Our target was a CUB domain from human CUB and sushi domain-containing protein 3: CGGAMSDFSGVILSPGFPGNYPSSLDCTWTINLPIGFGVHLQFVNFSTETIHDYLEVRSGSSETSTVIGRLSGPQIPSSLFSTTHETSLYFHSDYSQNKQGFHIVYQAY

Our starting binder was a nanobody of 115 residues: QLQLVESGGGLVQAGGSMRLSCAASRNISGLIMGWHRQAPGKQRELVAKIDGEKPTYADSVKGRFTISRDNTKNTVYLQMNSLKVEDTAVYYCAALRLSLRQFYWGQGTQVTVSS

A model of the two together, with the target as the first chain:
């Protein structure tokens, strides 16, 4: 699960969407654009088990890159702006209580 | 709020040129201005943006399209040269006020490139 993307727009879905995501996932998506572009992420849908299942969004592609959102629970988050040309999304689900997950659309800006 | 109105679209033969205009209802200085397009069955994609005086282009249009702005007229332009059938799309003007995390979109103008 996960993948690398370089298109100027796209869709990111949790595994199984619109059905529930599987247990025990560790998925990573990277969005890699040319220097000079950032990424705007909009959440069309978002529902995960609060605290235990989370989506961590970073501006940059490394584990030390700035976290711009750590998202969990049943409420659709506000959109996020990544100000660098690389953006990463990391989804973790534990062994129980799977929800519908997420439907994210992104575009360069 | 800021309103954006595109004009200049229409039908053009492949290899031809066309200039799009985007008139803004308010001052656009300080905004990142851009042109996006949406071809049938595809997602909307950025083709060009201009931040201050610095333009940036998608690879698919680089060397053929030129974005420019006239802040005194609150207008953004897209000069499209050497048009290809693949350039057929609805073209949307966009403005981004990054400090407020806010996009503004025009209604779009159809560009059709015939062979």
């Amino acid at each position: 699960c996960g993948g690398a993307m370089s298109d100027f727009s796209g869709v990111i879905l949790s595994p199984g969407f619109p059905g529930n995501y599987p247990s025990s996932l560790d998925c990573t998506w990277t969005i890699n654009l040319p220097i000079g572009f950032g990424v705007h992420l909009q959440f069309v849908n978002f529902s995960t088990e609060t605290i235990h299942d989370y989506l961590e969004v970073r501006s940059g592609s490394s584990e030390t890159s700035t976290v711009i959102g750590r998202l969990s629970g049943p409420q659709i988050p506000s959109s996020l702006f990544s100000t660098t040309h690389e953006t990463s999304l990391y989804f973790h689900s534990d062994y129980s209580q799977n929800k519908q997950g997420f439907h994210i659309v992104y575009q360069a800006y | 709020q800021l309103q954006l109105v595109e004009s200049g679209g229409g039908l053009v033969q492949a290899g031809g040129s066309m200039r799009l205009s985007c008139a803004a209802s308010r001052n656009i200085s300080g905004l990142i201005m851009g042109w996006h397009r949406q071809a049938p069955g595809k997602q909307r994609e950025l083709v060009a943006k201009i931040d201050g005086e610095k333009p940036t282009y998608a690879d698919s249009v680089k060397g053929r399209f030129t974005i420019s702005r006239d802040n005194t007229k609150n207008t953004v332009y897209l000069q499209m040269n050497s048009l290809k059938v693949e350039d057929t799309a609805v073209y949307y003007c966009a403005a981004l006020r990054l400090s407020l995390r806010q996009f503004y979109w025009g209604q779009g103008t159809q560009v059709t490139v015939s062979s």

Every structure and binding outcome here was predicted computationally, and none was measured. Numbering runs sequentially along each chain, without an antibody scheme.

Let's begin with the site. The target offered aromatic side chains at Phe8, Phe37, His40, Phe81 and Tyr109. The binder's CDR3 gathered around target Phe81, using Leu96, Leu98, Arg101 and Phe103. From CDR2, Lys49 and Thr56 met target Phe37, and Ala58 touched target Phe8. The framework joined in too: Leu46 lay against target Phe37, Ala108 and Tyr109, while Gln43 and Arg44 hydrogen-bonded to target Gly10 and Ser9, respectively.

Each mutant was built on the best design so far, the current lead, and compared with it. All swaps were in the binder.

## Mutant 1: K49D

Against the target, K49D in CDR2 was predicted to perform worse than the starting design. Lys49 had hydrogen-bonded to the backbone of target Gly36 and Tyr109 while resting against Phe37 and Tyr109. With aspartate, the binder could not be placed reliably. A short, negative side chain presumably could supply neither lysine's reach nor its hydrogen-bond donors.

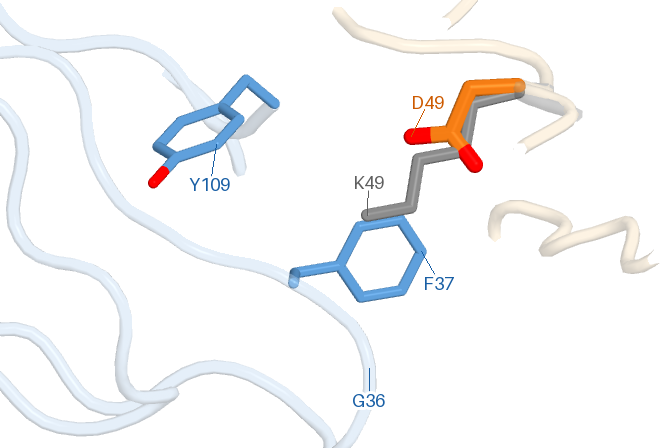
K49D laid onto the earlier pose, with the old side chain gray, the new one orange, and target Gly36, Phe37 and Tyr109 blue. Here and below, any dashes link polar atoms that lie close in one sampled model; the discussion ignores those that don't recur across predictions.

## Mutant 2: T56W

After T56W, also in CDR2, the modelled interface was plausibly less stable, so the starting design stayed. Thr56 had touched target Phe37, but the mutant had no convincing binding position. Tryptophan may have been too bulky there.

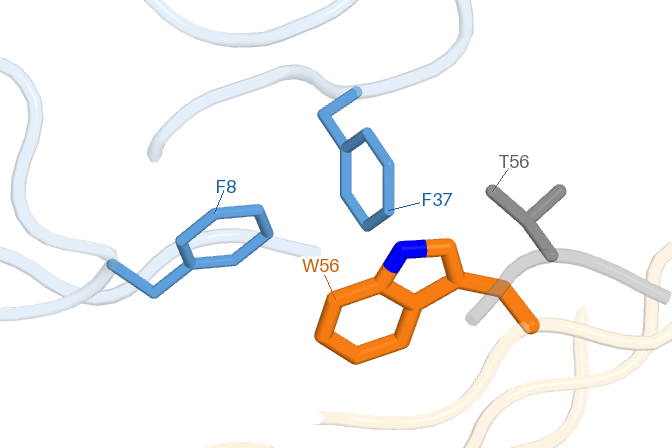
T56W with target Phe8 and Phe37.

## Mutant 3: T56L and R101Q

Put simply, T56L with R101Q was predicted to make this binder stick far more tightly, and both swaps entered the current lead. Leu56 kept threonine's contact with target Phe37 and added Gly36. Gln101 lay against target Phe81, as arginine had. In the framework, Gln43 gained contact with target Ser9 and a hydrogen bond to the backbone of target Tyr106, while Glu45 replaced Arg44 in bonding to Ser9.

Leucine plausibly suited that nonpolar patch, but the swaps came together, so we cannot credit either alone.

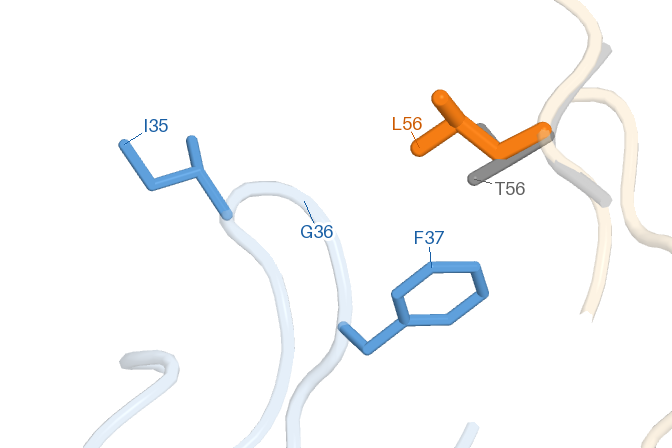
T56L with target Ile35, Gly36 and Phe37.

## Mutant 4: L98V and Q101M

The CDR3 pair L98V and Q101M was predicted to perform far worse than the current lead. Leu98 had reached target Tyr109, whereas the shorter valine found no lasting contact. Met101 kept target Phe81 and added Thr83 and Tyr109, but binder Leu96 lost Phe81, and Glu45 lost its bond to target Ser9. The loop may have settled less favorably despite its new contacts, and neither swap was kept.

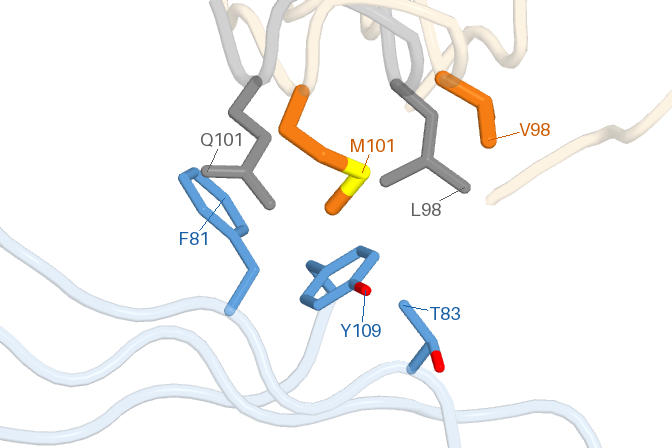
L98V and Q101M with target Phe81, Thr83 and Tyr109.

## Mutant 5: L96W and F103I

With L96W and F103I, the computed interface looked far less stable, and the pair was dropped. Trp96 still met target Phe81 and Tyr109. Ile103 retained target Phe81 but lost phenylalanine's contact with His40, and binder Glu45 let go of target Ser9. Crowding at 96, reduced reach at 103, or both could have been responsible.

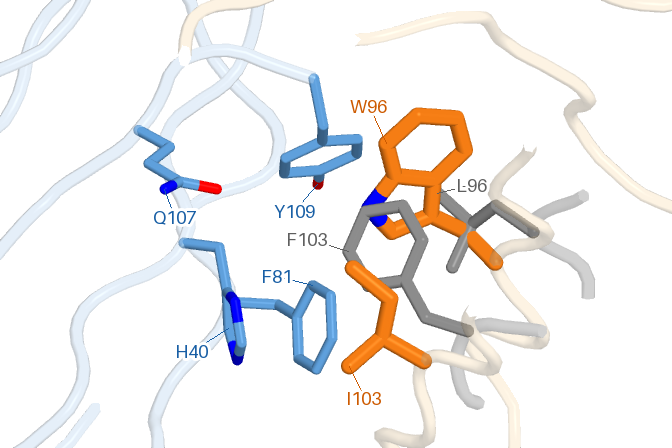
L96W and F103I with target His40, Phe81, Gln107 and Tyr109.

## Mutant 6: K54I

K54I left the binder's predicted grip about as before, and the current lead stood. Neither lysine nor isoleucine made sustained contact with the target, which probably explains why losing a charge at this CDR2 position mattered so little.

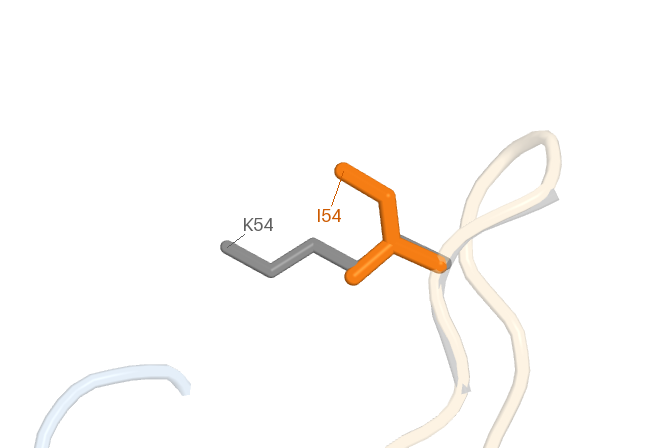
K54I, with no target residue close enough to be drawn.

## Mutant 7: K49W

Against the target, K49W was predicted to fare far worse than the current lead, and it was discarded. Lysine had bonded to the backbone of target Gly36 and Tyr109; with tryptophan, no dependable arrangement emerged. Aromatic neighbors might seem to invite another ring, but a rigid indole probably could not mimic a slender chain ending in an amine.

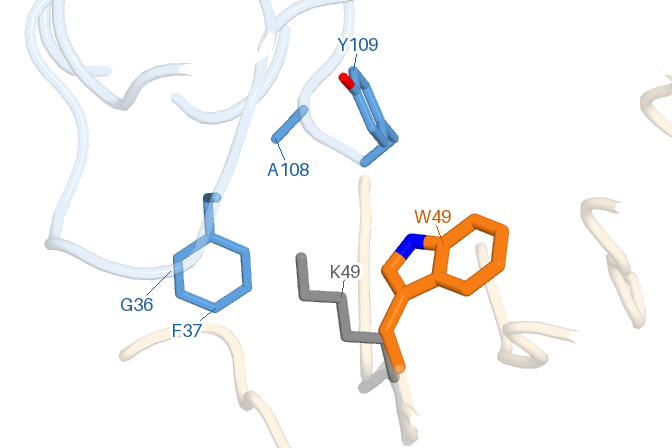
K49W laid onto the earlier pose, with target Gly36, Phe37, Ala108 and Tyr109.

## Mutant 8: Q101G

After Q101G, the modelled interface was plausibly as stable as before, and glutamine stayed. Glycine only grazed target Phe81, where glutamine had rested, but binder Leu98 picked up contact with that ring. Either the side chain at 101 contributed little, or its neighbor compensated.

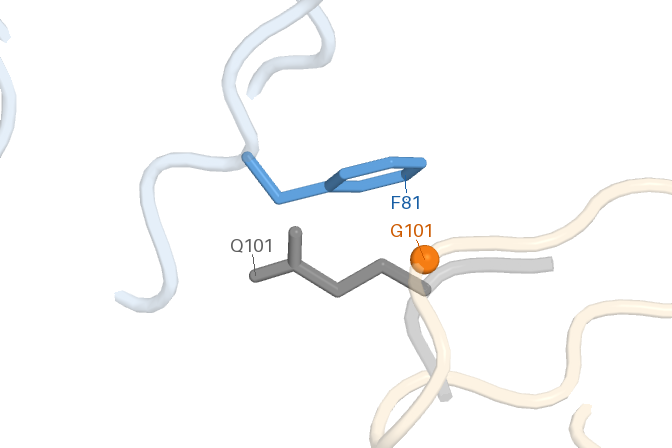
Q101G with target Phe81.

## Mutant 9: Q101F

Q101F was predicted to make the binder stick less tightly, so it was not kept. Phenylalanine met target Phe81 just as glutamine had, and binder Phe103 gained target Tyr109. These contacts don't explain the decline.

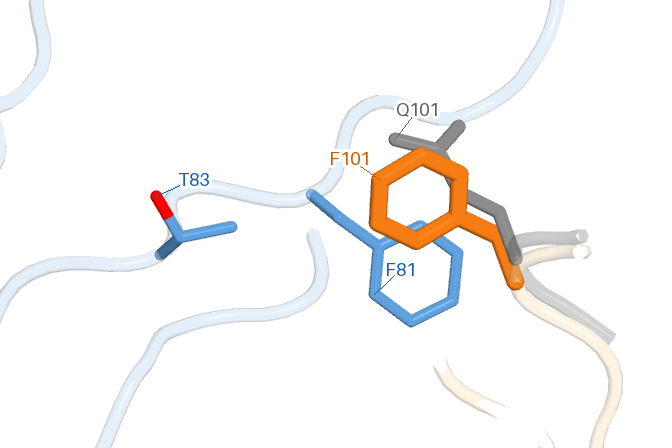
Q101F with target Phe81 and Thr83.

## Mutant 10: L96F and L98F

The mutant carrying L96F and L98F performed worse in the prediction, leaving the current lead unchanged. Phe96 preserved the contacts with target Phe81 and Tyr109. Position 98 traded target Tyr109 for Thr83, while binder Phe103 gained Tyr109. Perhaps the larger rings fitted this aromatic surface less comfortably than the leucines, though their effects cannot be separated.

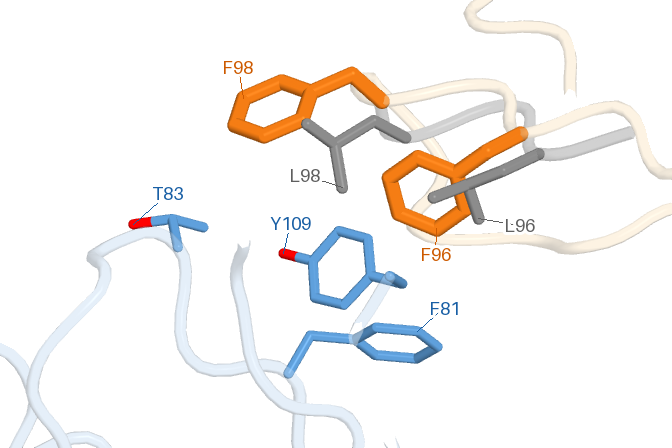
L96F and L98F with target Phe81, Thr83 and Tyr109.

## Mutant 11: L56I and L98I

After L56I and L98I, the interface was predicted to be far less stable, so both leucines stayed. Leu56 had covered target Gly36 and Phe37, and Leu98 had met target Tyr109; now the binder's placement was uncertain. Notice that isoleucine matches leucine in size but branches nearer the backbone. Shape therefore seemed to matter at one or both positions.

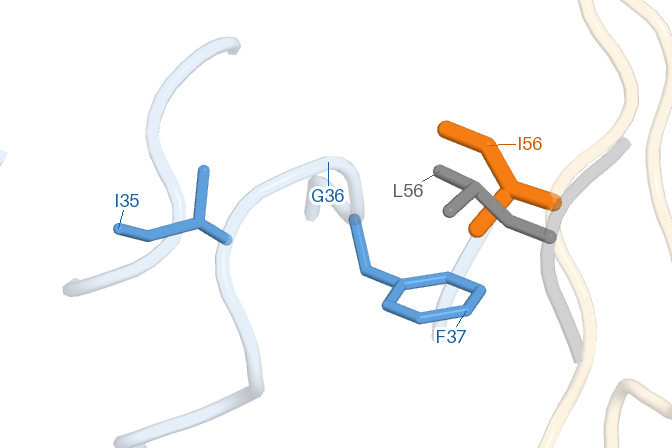
L56I with target Ile35, Gly36 and Phe37.

## Mutant 12: A58W and L96W

Put simply, A58W with L96W gave a far weaker predicted grip, and neither was retained. Ala58 had touched target Phe8, and Leu96 had met target Phe81 and Tyr109. The mutant yielded no trustworthy complex, so crowding is only an inference. Both mutants containing L96W fared badly, but each carried another swap.

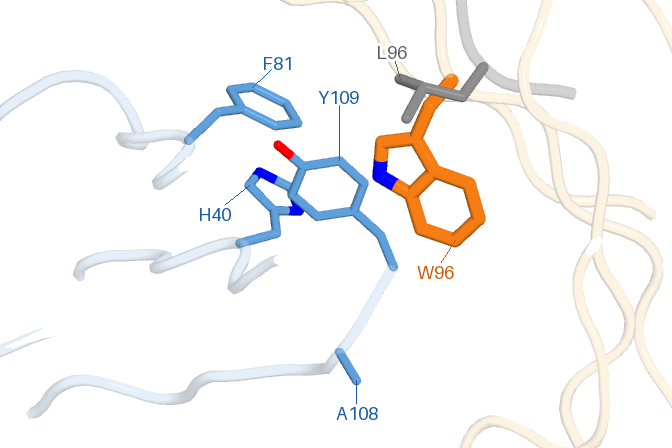
L96W with target His40, Phe81, Ala108 and Tyr109.

## Mutant 13: L96M

L96M alone was predicted to perform worse than the current lead and was set aside. Methionine kept leucine's partners, target Phe81 and Tyr109. Elsewhere, binder Gln43 and Trp105 gained contacts with target Gly10 and Gln107, respectively, while Glu45 lost its bond to target Ser9. The contacts offer no clear explanation, although a longer, more flexible chain may have cost more to hold still.

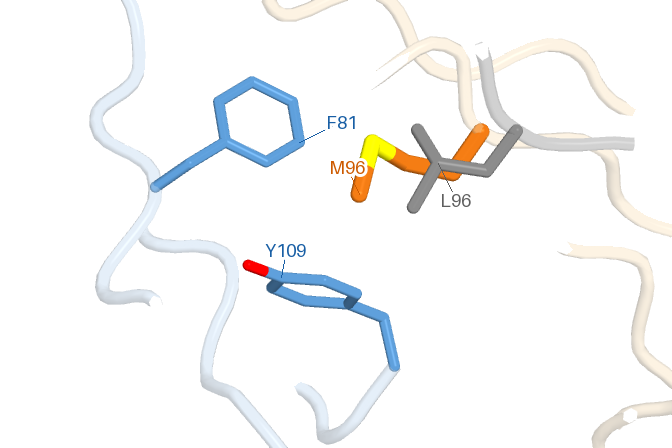
L96M with target Phe81 and Tyr109.

## Mutant 14: L96V

After L96V, the modelled interface was plausibly more stable, and this swap joined T56L and R101Q in the current lead. Valine still touched target Phe81 and Tyr109. Around it, binder Ile32 in CDR1 reached Tyr109, and Leu98 reached Phe81. Binder Gln43 gained contact with target Gly10, although the framework hydrogen bonds to target Tyr106 and Ser9 disappeared. The compact side chain may have let its neighbors close around the target's rings.

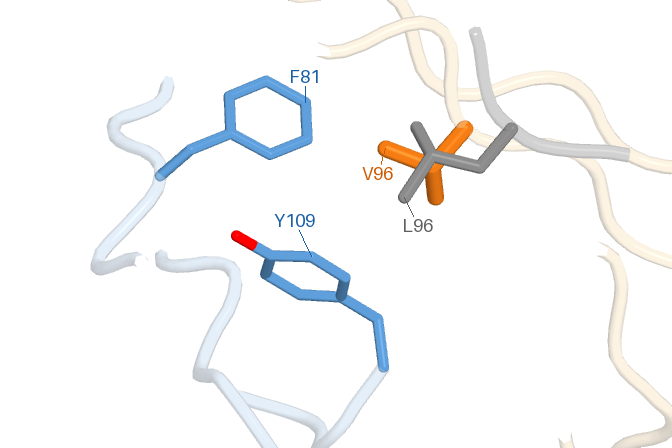
L96V with target Phe81 and Tyr109.

## Mutant 15: K49I

K49I was predicted to make the binder stick less tightly, so lysine remained. Isoleucine preserved the contacts with target Phe37 and Tyr109 but lost the hydrogen bonds to the backbone of Gly36 and Tyr109. The framework's hydrogen bonding also shifted from target Gly10 to Ser9. Taken with aspartate and tryptophan, this suggested that lysine's amine mattered beyond simply filling space.

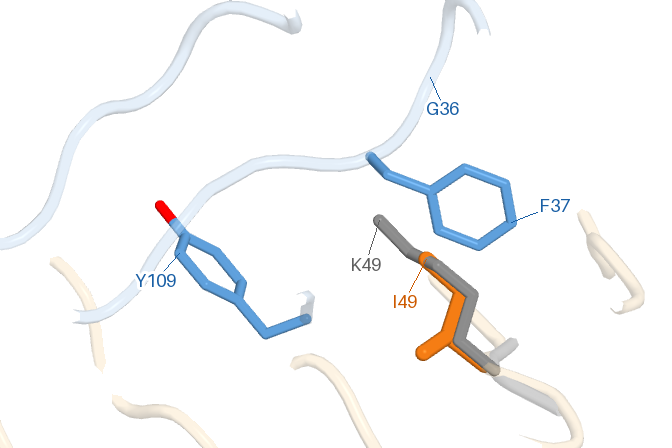
K49I with target Gly36, Phe37 and Tyr109.

## Mutant 16: F103M

Against the target, F103M was predicted to perform on par with the current lead, which stayed as it was. Phe103 had touched target His40, Phe81 and Tyr109, and methionine retained His40 and Phe81. A long nonpolar side chain apparently sufficed without a ring.

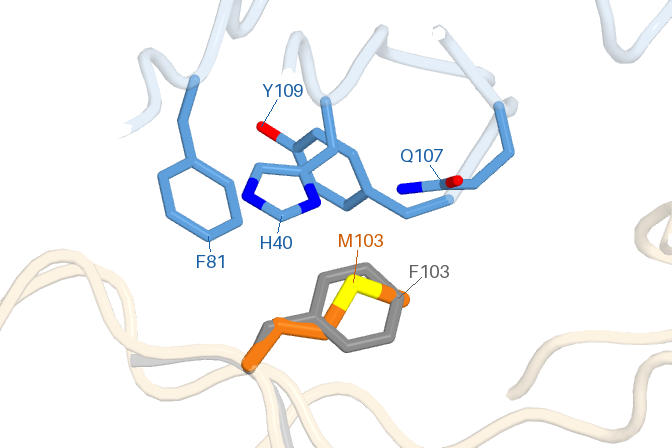
F103M with target His40, Phe81, Gln107 and Tyr109.

## The resulting design

The best design overall was mutant 14, carrying T56L, L96V and R101Q. Its interface was confidently modelled, and it was predicted to bind far better than the start.

Here is its sequence: QLQLVESGGGLVQAGGSMRLSCAASRNISGLIMGWHRQAPGKQRELVAKIDGEKPLYADSVKGRFTISRDNTKNTVYLQMNSLKVEDTAVYYCAAVRLSLQQFYWGQGTQVTVSS

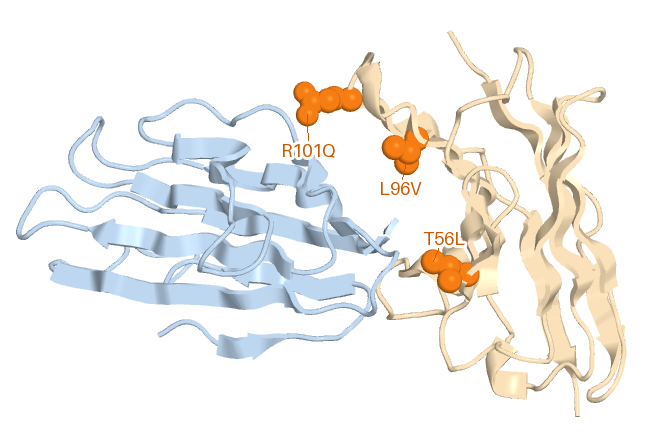
The whole final complex, with the target pale blue, the binder pale orange, and side chains that differ from the start as orange spheres.

So what did this target want from a binder? Around target Gly36, Phe37 and Tyr109, the predictions favored Lys49, combining backbone hydrogen bonds with nonpolar contact. Leucine appeared to suit nearby position 56, though its gain came paired with R101Q. Binder Ile32, Gln43, Leu46 and Ala58 also formed part of the interface, but none was tested alone.

Around target Phe81 and Tyr109, the predictions favored compact valine at binder position 96, with leucine retained at 98 and phenylalanine or methionine at 103 reaching target His40. Position 101 accepted glutamine or glycine.

They disfavored replacing Lys49, or introducing tryptophan at 56, methionine at 96 or phenylalanine at 101. Aromatics at 96, tryptophan at 58, isoleucine at 56 or 103, and replacements for Leu98 also deserve caution, although those were seen only in pairs. Overall, the predictions favored closely fitting aliphatic side chains against this aromatic surface over added rings.